Editing a nanobody against a DUF982 domain-containing protein

The target, a DUF982 domain-containing protein from the Rhizobium/Agrobacterium group: MTNEVVDGRNAPRWLTPVWVRLNDGSPEAVHGPAEALEKLMFRWPPRRGRHYRSARTSCLAAVNRQMAQDLAREAFIRASLEAKLLD

The starting nanobody: DVQLVESGGGSVQAGGSLRLSCAASGKDDQGIWHGWFRQAPGKEREGVAAGHQWEVTRYYADSVKGRFTVSLDNAENTVYLQMNSLKPEDTALYYCAAAHSHSHAKRQKFIRVYWGQGTQVTVSS

A model of the two together, with the target as the first chain:
């Protein structure tokens, strides 16, 4: 596992954000895997199936630059579809 | 920048308990979340337990619910992981992590994720 502890690098960002509507709130733009992890860990609804688990793993890897950003973004979209959050 | 230093790892028999500590130092004032991740040999790093700066909800992996508790001591700037009823499958290198928001020139905001060096937890049968 690569450990990026030297100086606290900025998390990667996606060129196009993913828009989700969590619970009963307004649409929120998710701009990268670090923001996605926050949604997945703390604000995700109970529809947590295979795509949810894959998104957590993929976004964590992408934060550590061990996965392509587009693949992590796609995994987050799939989790968002599974949970019926896409706006 | 923030530095994270873990402590409290070690070897323990199954059924035992350990408490991990993660002391944060340095200059950074826009925390978002903090928590614990782990990686066993041959496996991908996974989230174990995490707390949010302003949401009351805590994250726990299904495999640790009811056994592990994450907490924050704001006065000491330290995050704890209380691990009870430990099992051999909890054996892993445990990392503390924290995410912070930073403003950049031209009003752009960025997320920085800080990691500790990791502390080994070994649970024997």
């Amino acid at each position: 596992m690569t450990n990026e502890v030297v100086d606290g690098r900025n998390a990667p960002r996606w060129l196009t954000p993913v828009w989700v509507r969590l619970n009963d709130g307004s649409p929120e733009a998710v701009h990268g895997p670090a923001e996605a992890l926050e949604k997945l860990m703390f604000r995700w609804p109970p529809r947590r199936g295979r795509h949810y688990r894959s998104a957590r793993t993929s976004c964590l890897a992408a934060v550590n630059r061990q996965m392509a950003q587009d693949l992590a973004r796609e995994a987050f979209i799939r989790a968002s579809l599974e949970a019926k959050l896409l706006d | 920048d923030v530095q994270l230093v873990e402590s409290g790892g070690g070897s323990v028999q199954a059924g035992g308990s350990l408490r991990l500590s993660c002391a944060a130092s340095g200059k950074d004032d826009q925390g978002i979340w903090h928590g614990w991740f782990r990686q066993a040999p041959g496996k991908e790093r996974e989230g174990v337990a995490a707390g949010h700066q302003w949401e009351v909800t805590r994250y726990y992996a299904d495999s640790v619910k009811g056994r592990f508790t994450v907490s924050l001591d704001n006065a000491e700037n330290t995050v704890y992981l209380q691990m009870n009823s430990l099992k051999p499958e909890d054996t892993a290198l445990y990392y503390c992590a924290a995410a912070h928001s930073h403003s950049h020139a031209k009003r752009q905001k960025f997320i920085r994720v800080y990691w500790g060096q990791g502390t080994q937890v070994t649970v024997s049968s």

Residues are numbered sequentially along each chain, without an antibody numbering scheme. The site on the target combines a helical surface, including A34, E38, M41, F42, R56, L60, V63 and N64, with a loop running from about D7 to R13. The nanobody's CDR1 and CDR2 face the region around E38 and F42, CDR3 follows the loop, and framework residues cover L60 and N64.

All structures here, and every gain, loss or tie, come from computation rather than measurement. Each mutant is made from, and compared with, the best design so far, called the template. Edited positions always belong to the nanobody.

K to L at position 109, in CDR3, makes the nanobody far less likely to bind, by the model. K109 hydrogen bonds to target R13 through its backbone, and the mutant has no reliable placement on the target. Leucine has the same backbone atoms, so that contact does not explain the loss.

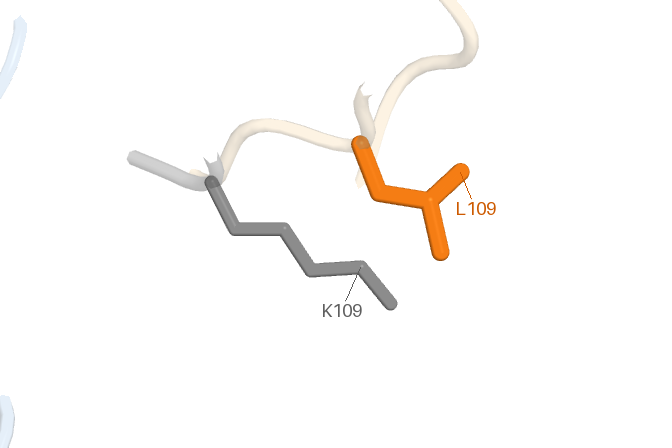
K to L at 109, overlaid on the template's pose, with the old side chain gray and the new one orange; target residues, blue in these close-ups, are too distant to appear. Here and below, any dashes link polar atoms that lie close in one sampled model; the text follows the consensus of the predictions, so the two can differ.

T to V at position 57, in CDR2, is expected to hurt. Threonine only grazes target F42, while valine, with a methyl in place of the hydroxyl, rests against the ring. A greasy group beside a phenylalanine looks attractive, but here the added contact brings no predicted benefit.

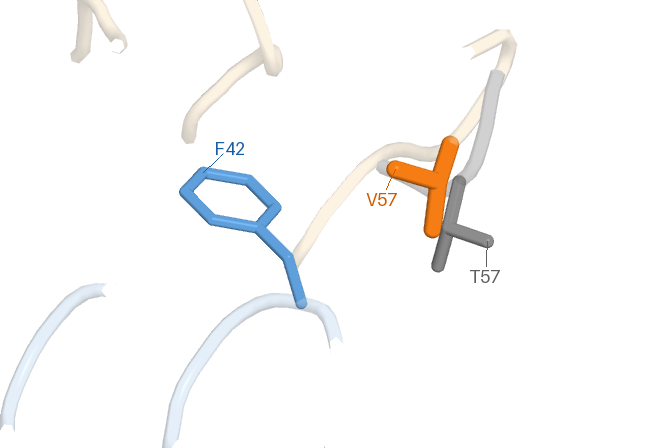
T to V at 57, with target F42.

With H to M at position 52, in CDR2, predicted affinity is much lower. The histidine hydrogen bonds to target E38 and lies against both E38 and F42, whereas the mutant finds no dependable pose. Methionine could suit the aromatic ring but cannot donate a hydrogen bond to a carboxylate, which may be the problem.

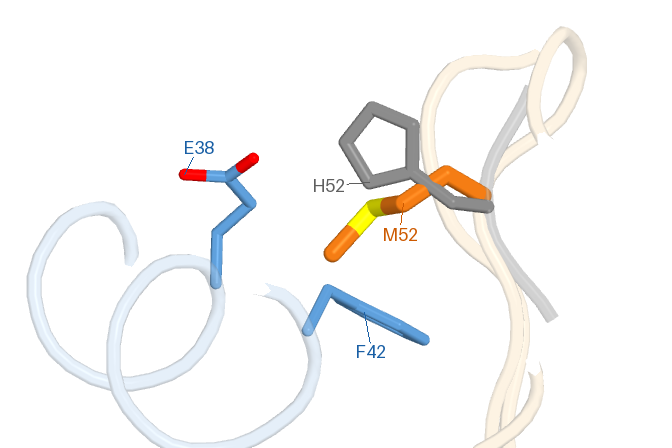
H to M at 52, overlaid on the template's pose, with target E38 and F42.

V to E at position 113, in CDR3, is predicted to be very harmful. The valine makes a hydrophobic contact with target V63, and with glutamate the model cannot settle on a complex. Moving a charge out of water and against a nonpolar surface is probably too costly.

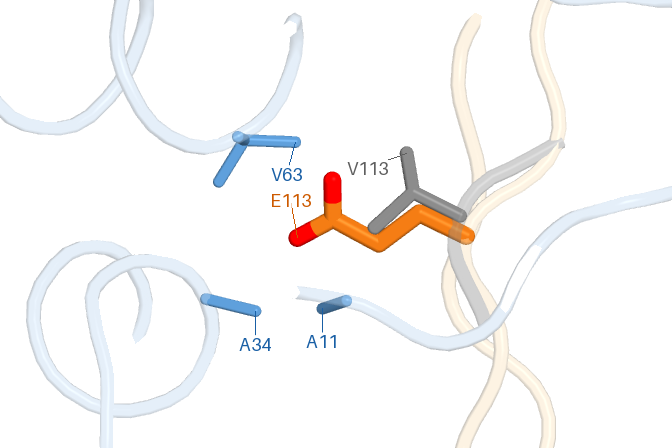
V to E at 113, overlaid on the template's pose, with target A11, A34 and V63.

The modelled interaction gets weaker with F to I at position 110, in CDR3. Phenylalanine lies against target N10 and R13, but isoleucine reaches only N10. New contacts elsewhere, from nanobody A50 to target M41 and nanobody I111 to target A11, do not compensate. A flat ring is a good partner for arginine, and its removal likely accounts for the drop.

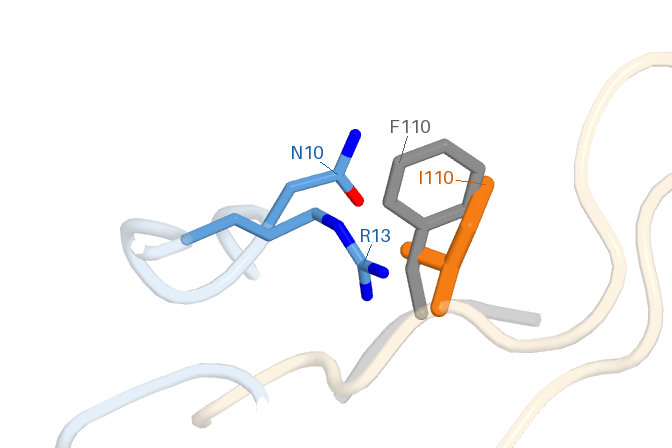
F to I at 110, with target N10 and R13.

G to T at position 51, in CDR2, leaves predicted affinity about the same. Both residues make only glancing contact with target F42, so there seems to be room for a small side chain here. With nothing gained, the template keeps its glycine.

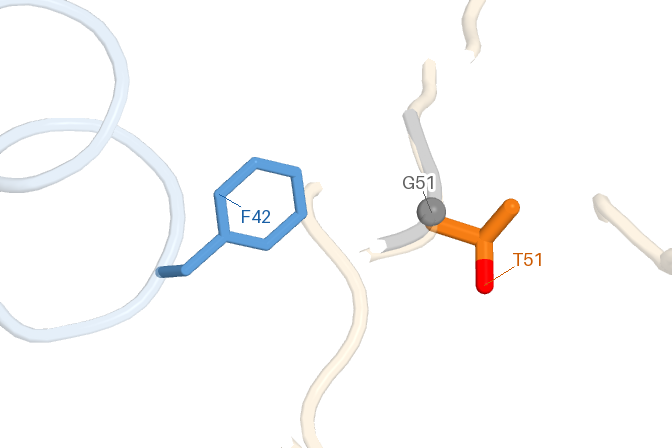
G to T at 51, with target F42.

W to I at position 33, in CDR1, is expected to hurt badly. The tryptophan spreads across target E38, M41 and F42, and the mutant cannot be placed with any certainty. Isoleucine is hydrophobic too, but presumably too small to cover the same stretch of helix.

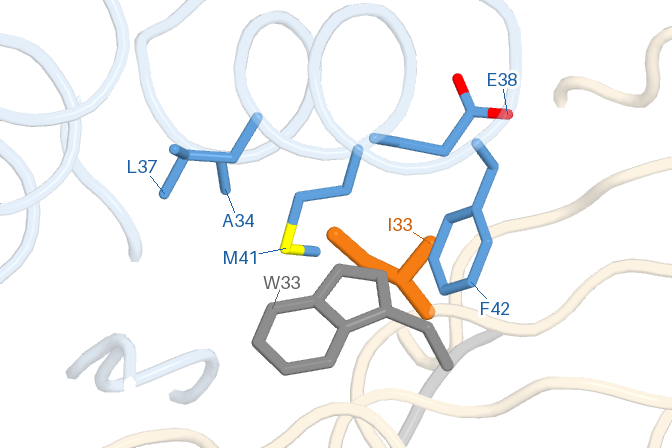
W to I at 33, with target A34, L37, E38, M41 and F42.

After R to Y at position 112, in CDR3, the nanobody is much less likely to bind, by the model. Arginine runs along target G8, R9 and N10, hydrogen bonding to the G8 backbone and to N10. No trustworthy pose emerges with tyrosine, whose stiff ring and lone hydroxyl probably cannot follow the loop as a flexible arginine does.

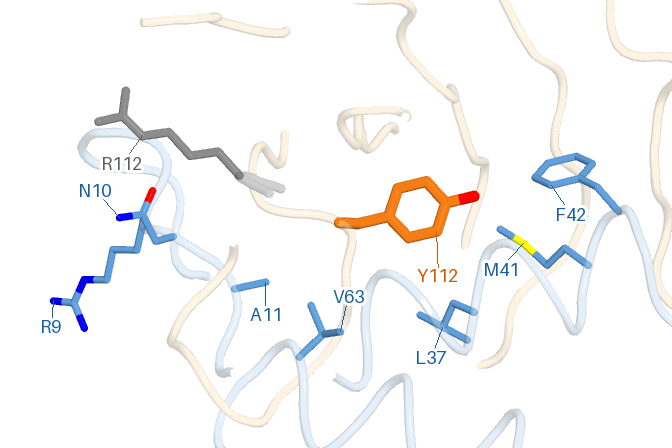
R to Y at 112, overlaid on the template's pose, with target residues including R9, N10 and A11.

V to Q at position 113 sharply lowers predicted affinity. As with glutamate, the model no longer gives a credible complex in which to look for the contact with target V63. Glutamine is neutral, so charge alone cannot explain both results. The length or polarity the two share is a likelier cause.

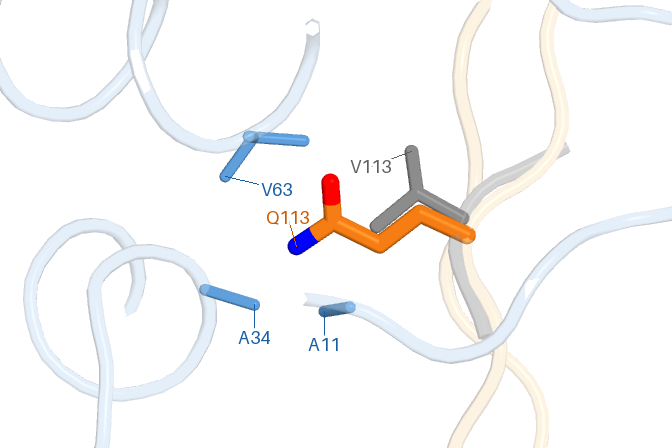
V to Q at 113, overlaid on the template's pose, with target A11, A34 and V63.

For G to M at position 51, the modelled interaction gets far weaker. Glycine hardly meets target F42, so there is little contact to lose, yet the mutant's placement becomes unreliable. Since threonine is tolerated, the longer methionine may crowd its surroundings or distort CDR2.

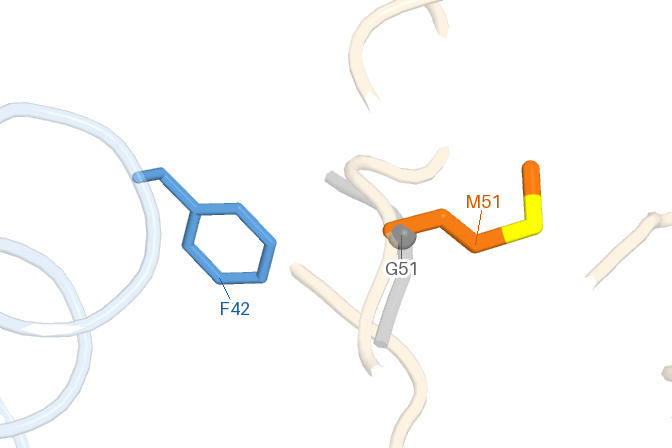
G to M at 51, overlaid on the template's pose, with target F42.

Y to G at position 59, in CDR2, is predicted to do great harm. Tyrosine sits against target M41, F42 and R56 and also hydrogen bonds to R56. Glycine has no side chain for either job and makes the backbone more flexible, which plausibly explains why no convincing pose remains.

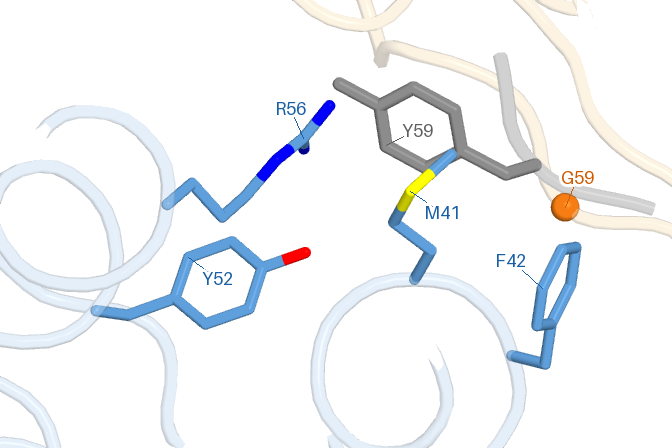
Y to G at 59, with target M41, F42, Y52 and R56.

Predicted affinity is lower with T to D at position 57. Aspartate presses closer to target F42 than threonine does, but a carboxylate is a poor match for the face of an aromatic ring. Nonpolar valine also fares worse, however, so the common cause may be the loss of threonine's own shape and hydroxyl.

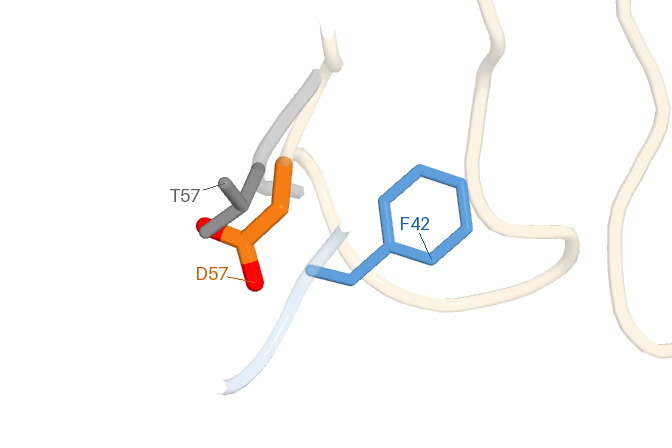
T to D at 57, with target F42.

G to S at position 51 is predicted to be helpful, and this mutant becomes the template. Serine, like glycine, only brushes target F42, so direct contact does not explain the gain. Perhaps a very small side chain steadies CDR2, with that benefit cancelled by extra bulk in threonine and overwhelmed in methionine.

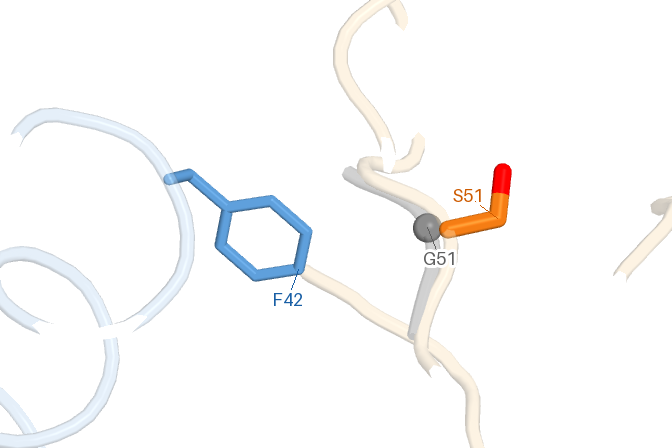
G to S at 51, with target F42.

R to Y at position 112, now alongside S51, is again expected to hurt severely. In this template the arginine still lies along target G8 and R9 and hydrogen bonds to N10, and tyrosine again leaves the pose unresolved. The edit in CDR2 does not appear to ease the reliance on this CDR3 residue.

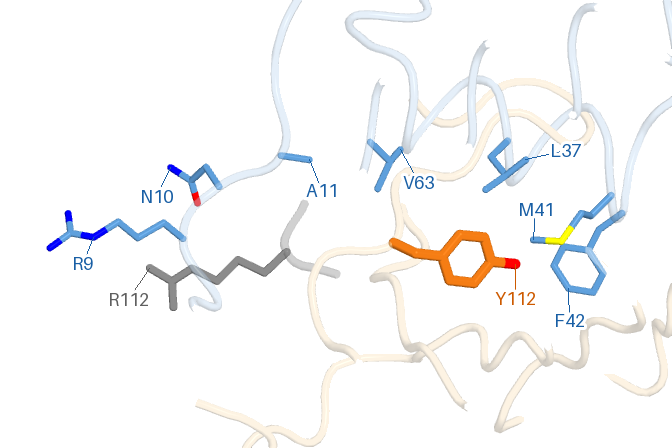
R to Y at 112, overlaid on the S51 template's pose, with target residues including R9, N10 and A11.

T to L at position 57 makes the modelled interaction much weaker. Leucine meets target F42 no more closely than threonine does, but the nanobody shifts on the target, and its F110 loses contact with target N10. The larger residue seems to disturb the fit as far away as CDR3. Polar or not, no replacement tried here matches threonine.

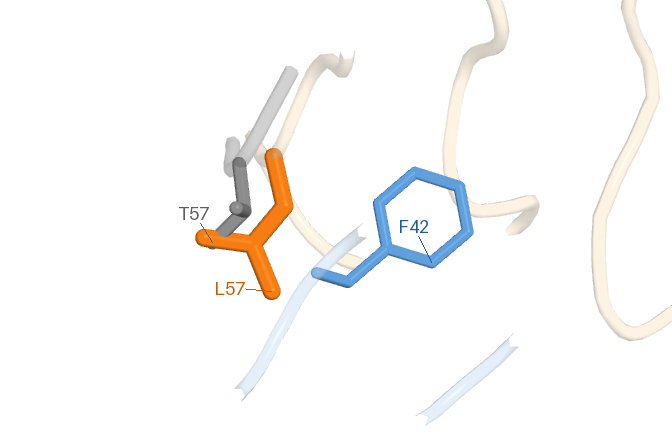
T to L at 57, with target F42.

With Y to H at position 59, the model finds binding far less likely. Tyrosine's contacts with target M41, F42 and R56 give way to an uncertain pose. Histidine is aromatic and can hydrogen bond, but it is shorter and more polar. Together with the glycine mutant, this suggests that the full reach of tyrosine matters.

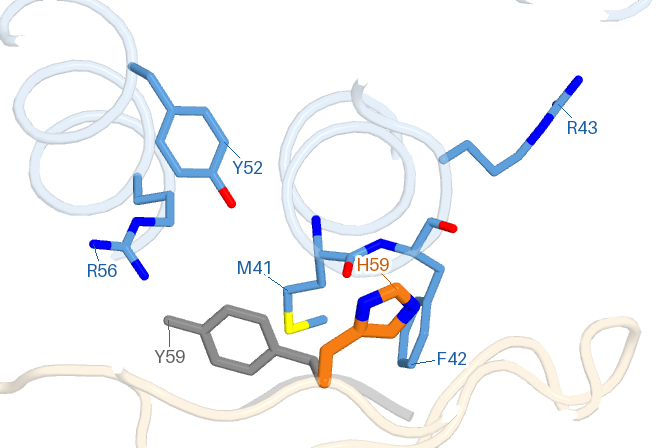
Y to H at 59, overlaid on the template's pose, with target M41, F42, R43, Y52 and R56.

A to F at position 50, in CDR2, is predicted to be harmful. Alanine nestles against target F42, whereas phenylalanine meets M41 and L60 instead. Nanobody I32 gains contact with target E38, and W33 now touches target A34 and hydrogen bonds to its backbone. In exchange, nanobody R45, Y59 and I111 lose their contacts with target L60, F42 and A34, respectively. The ring seems to wedge into an interface that already fits, displacing its neighbours.

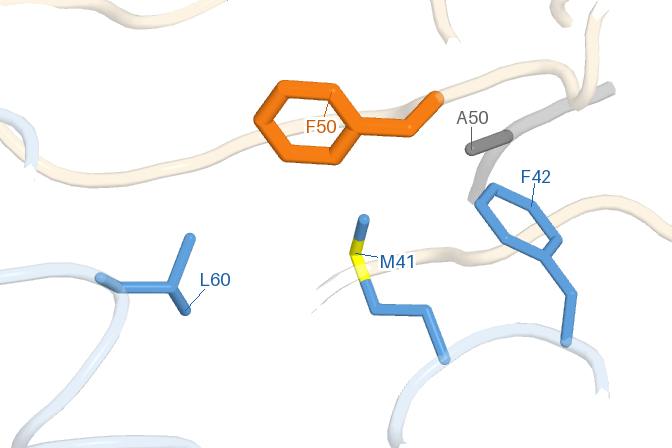
A to F at 50, with target M41, F42 and L60.

H to K at position 52 raises predicted affinity, and the edit joins S51 in the template. In the model with S51, histidine touches target F42 but no longer hydrogen bonds to E38. Lysine keeps the F42 contact and forms a salt bridge with E38. Methionine, tried on the starting design, is similarly long and flexible but uncharged, so the charged tip is the likely advantage. Elsewhere, nanobody D1 gains a salt bridge with target R9, while nanobody R112 comes close to that same positive charge, a possible cost.

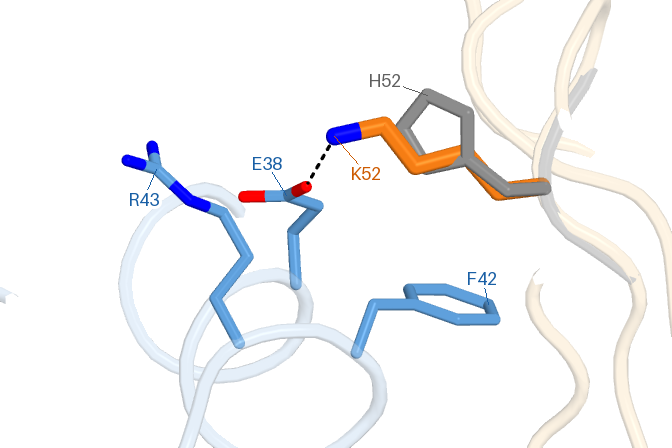
H to K at 52, with target E38, F42 and R43.

The best design overall carries G to S at position 51 and H to K at position 52. Its predicted affinity is much higher than that of the starting nanobody, and the model is confident of its interface.

Its sequence: DVQLVESGGGSVQAGGSLRLSCAASGKDDQGIWHGWFRQAPGKEREGVAASKQWEVTRYYADSVKGRFTVSLDNAENTVYLQMNSLKPEDTALYYCAAAHSHSHAKRQKFIRVYWGQGTQVTVSS

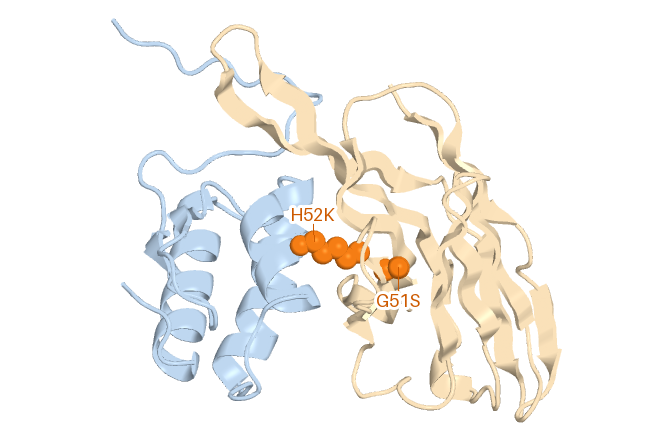
The whole final complex, with the target pale blue, the nanobody pale orange and the side chains that differ from the start as orange spheres.

On the target's helices, the predictions favor large aromatics at nanobody positions 33 and 59: tryptophan across E38, M41 and F42, and tyrosine reaching from M41 and F42 to a hydrogen bond with R56. They favor a lysine at 52, which can lie against target F42 while pairing with E38. The surrounding CDR2 residues do best when small, with alanine at 50, serine at 51 and threonine at 57.

On the CDR3 side, the predictions favor phenylalanine at 110 against target N10 and R13, arginine at 112 hydrogen bonding to N10, and a compact, nonpolar valine at 113 against V63. Lysine at 109 is preferred to leucine for reasons the contacts leave open. The modelled interface also includes nanobody I111, bonded backbone to backbone with target A11, and framework F37, R45 and W115 around target L60, though no edit tests these.

The changes to avoid, by these predictions, are shrinking the aromatics, swapping R112 for tyrosine, putting long polar side chains against target V63, leaving target E38 without a polar partner, and adding bulk at 50, 51 or 57 for the sake of more contact.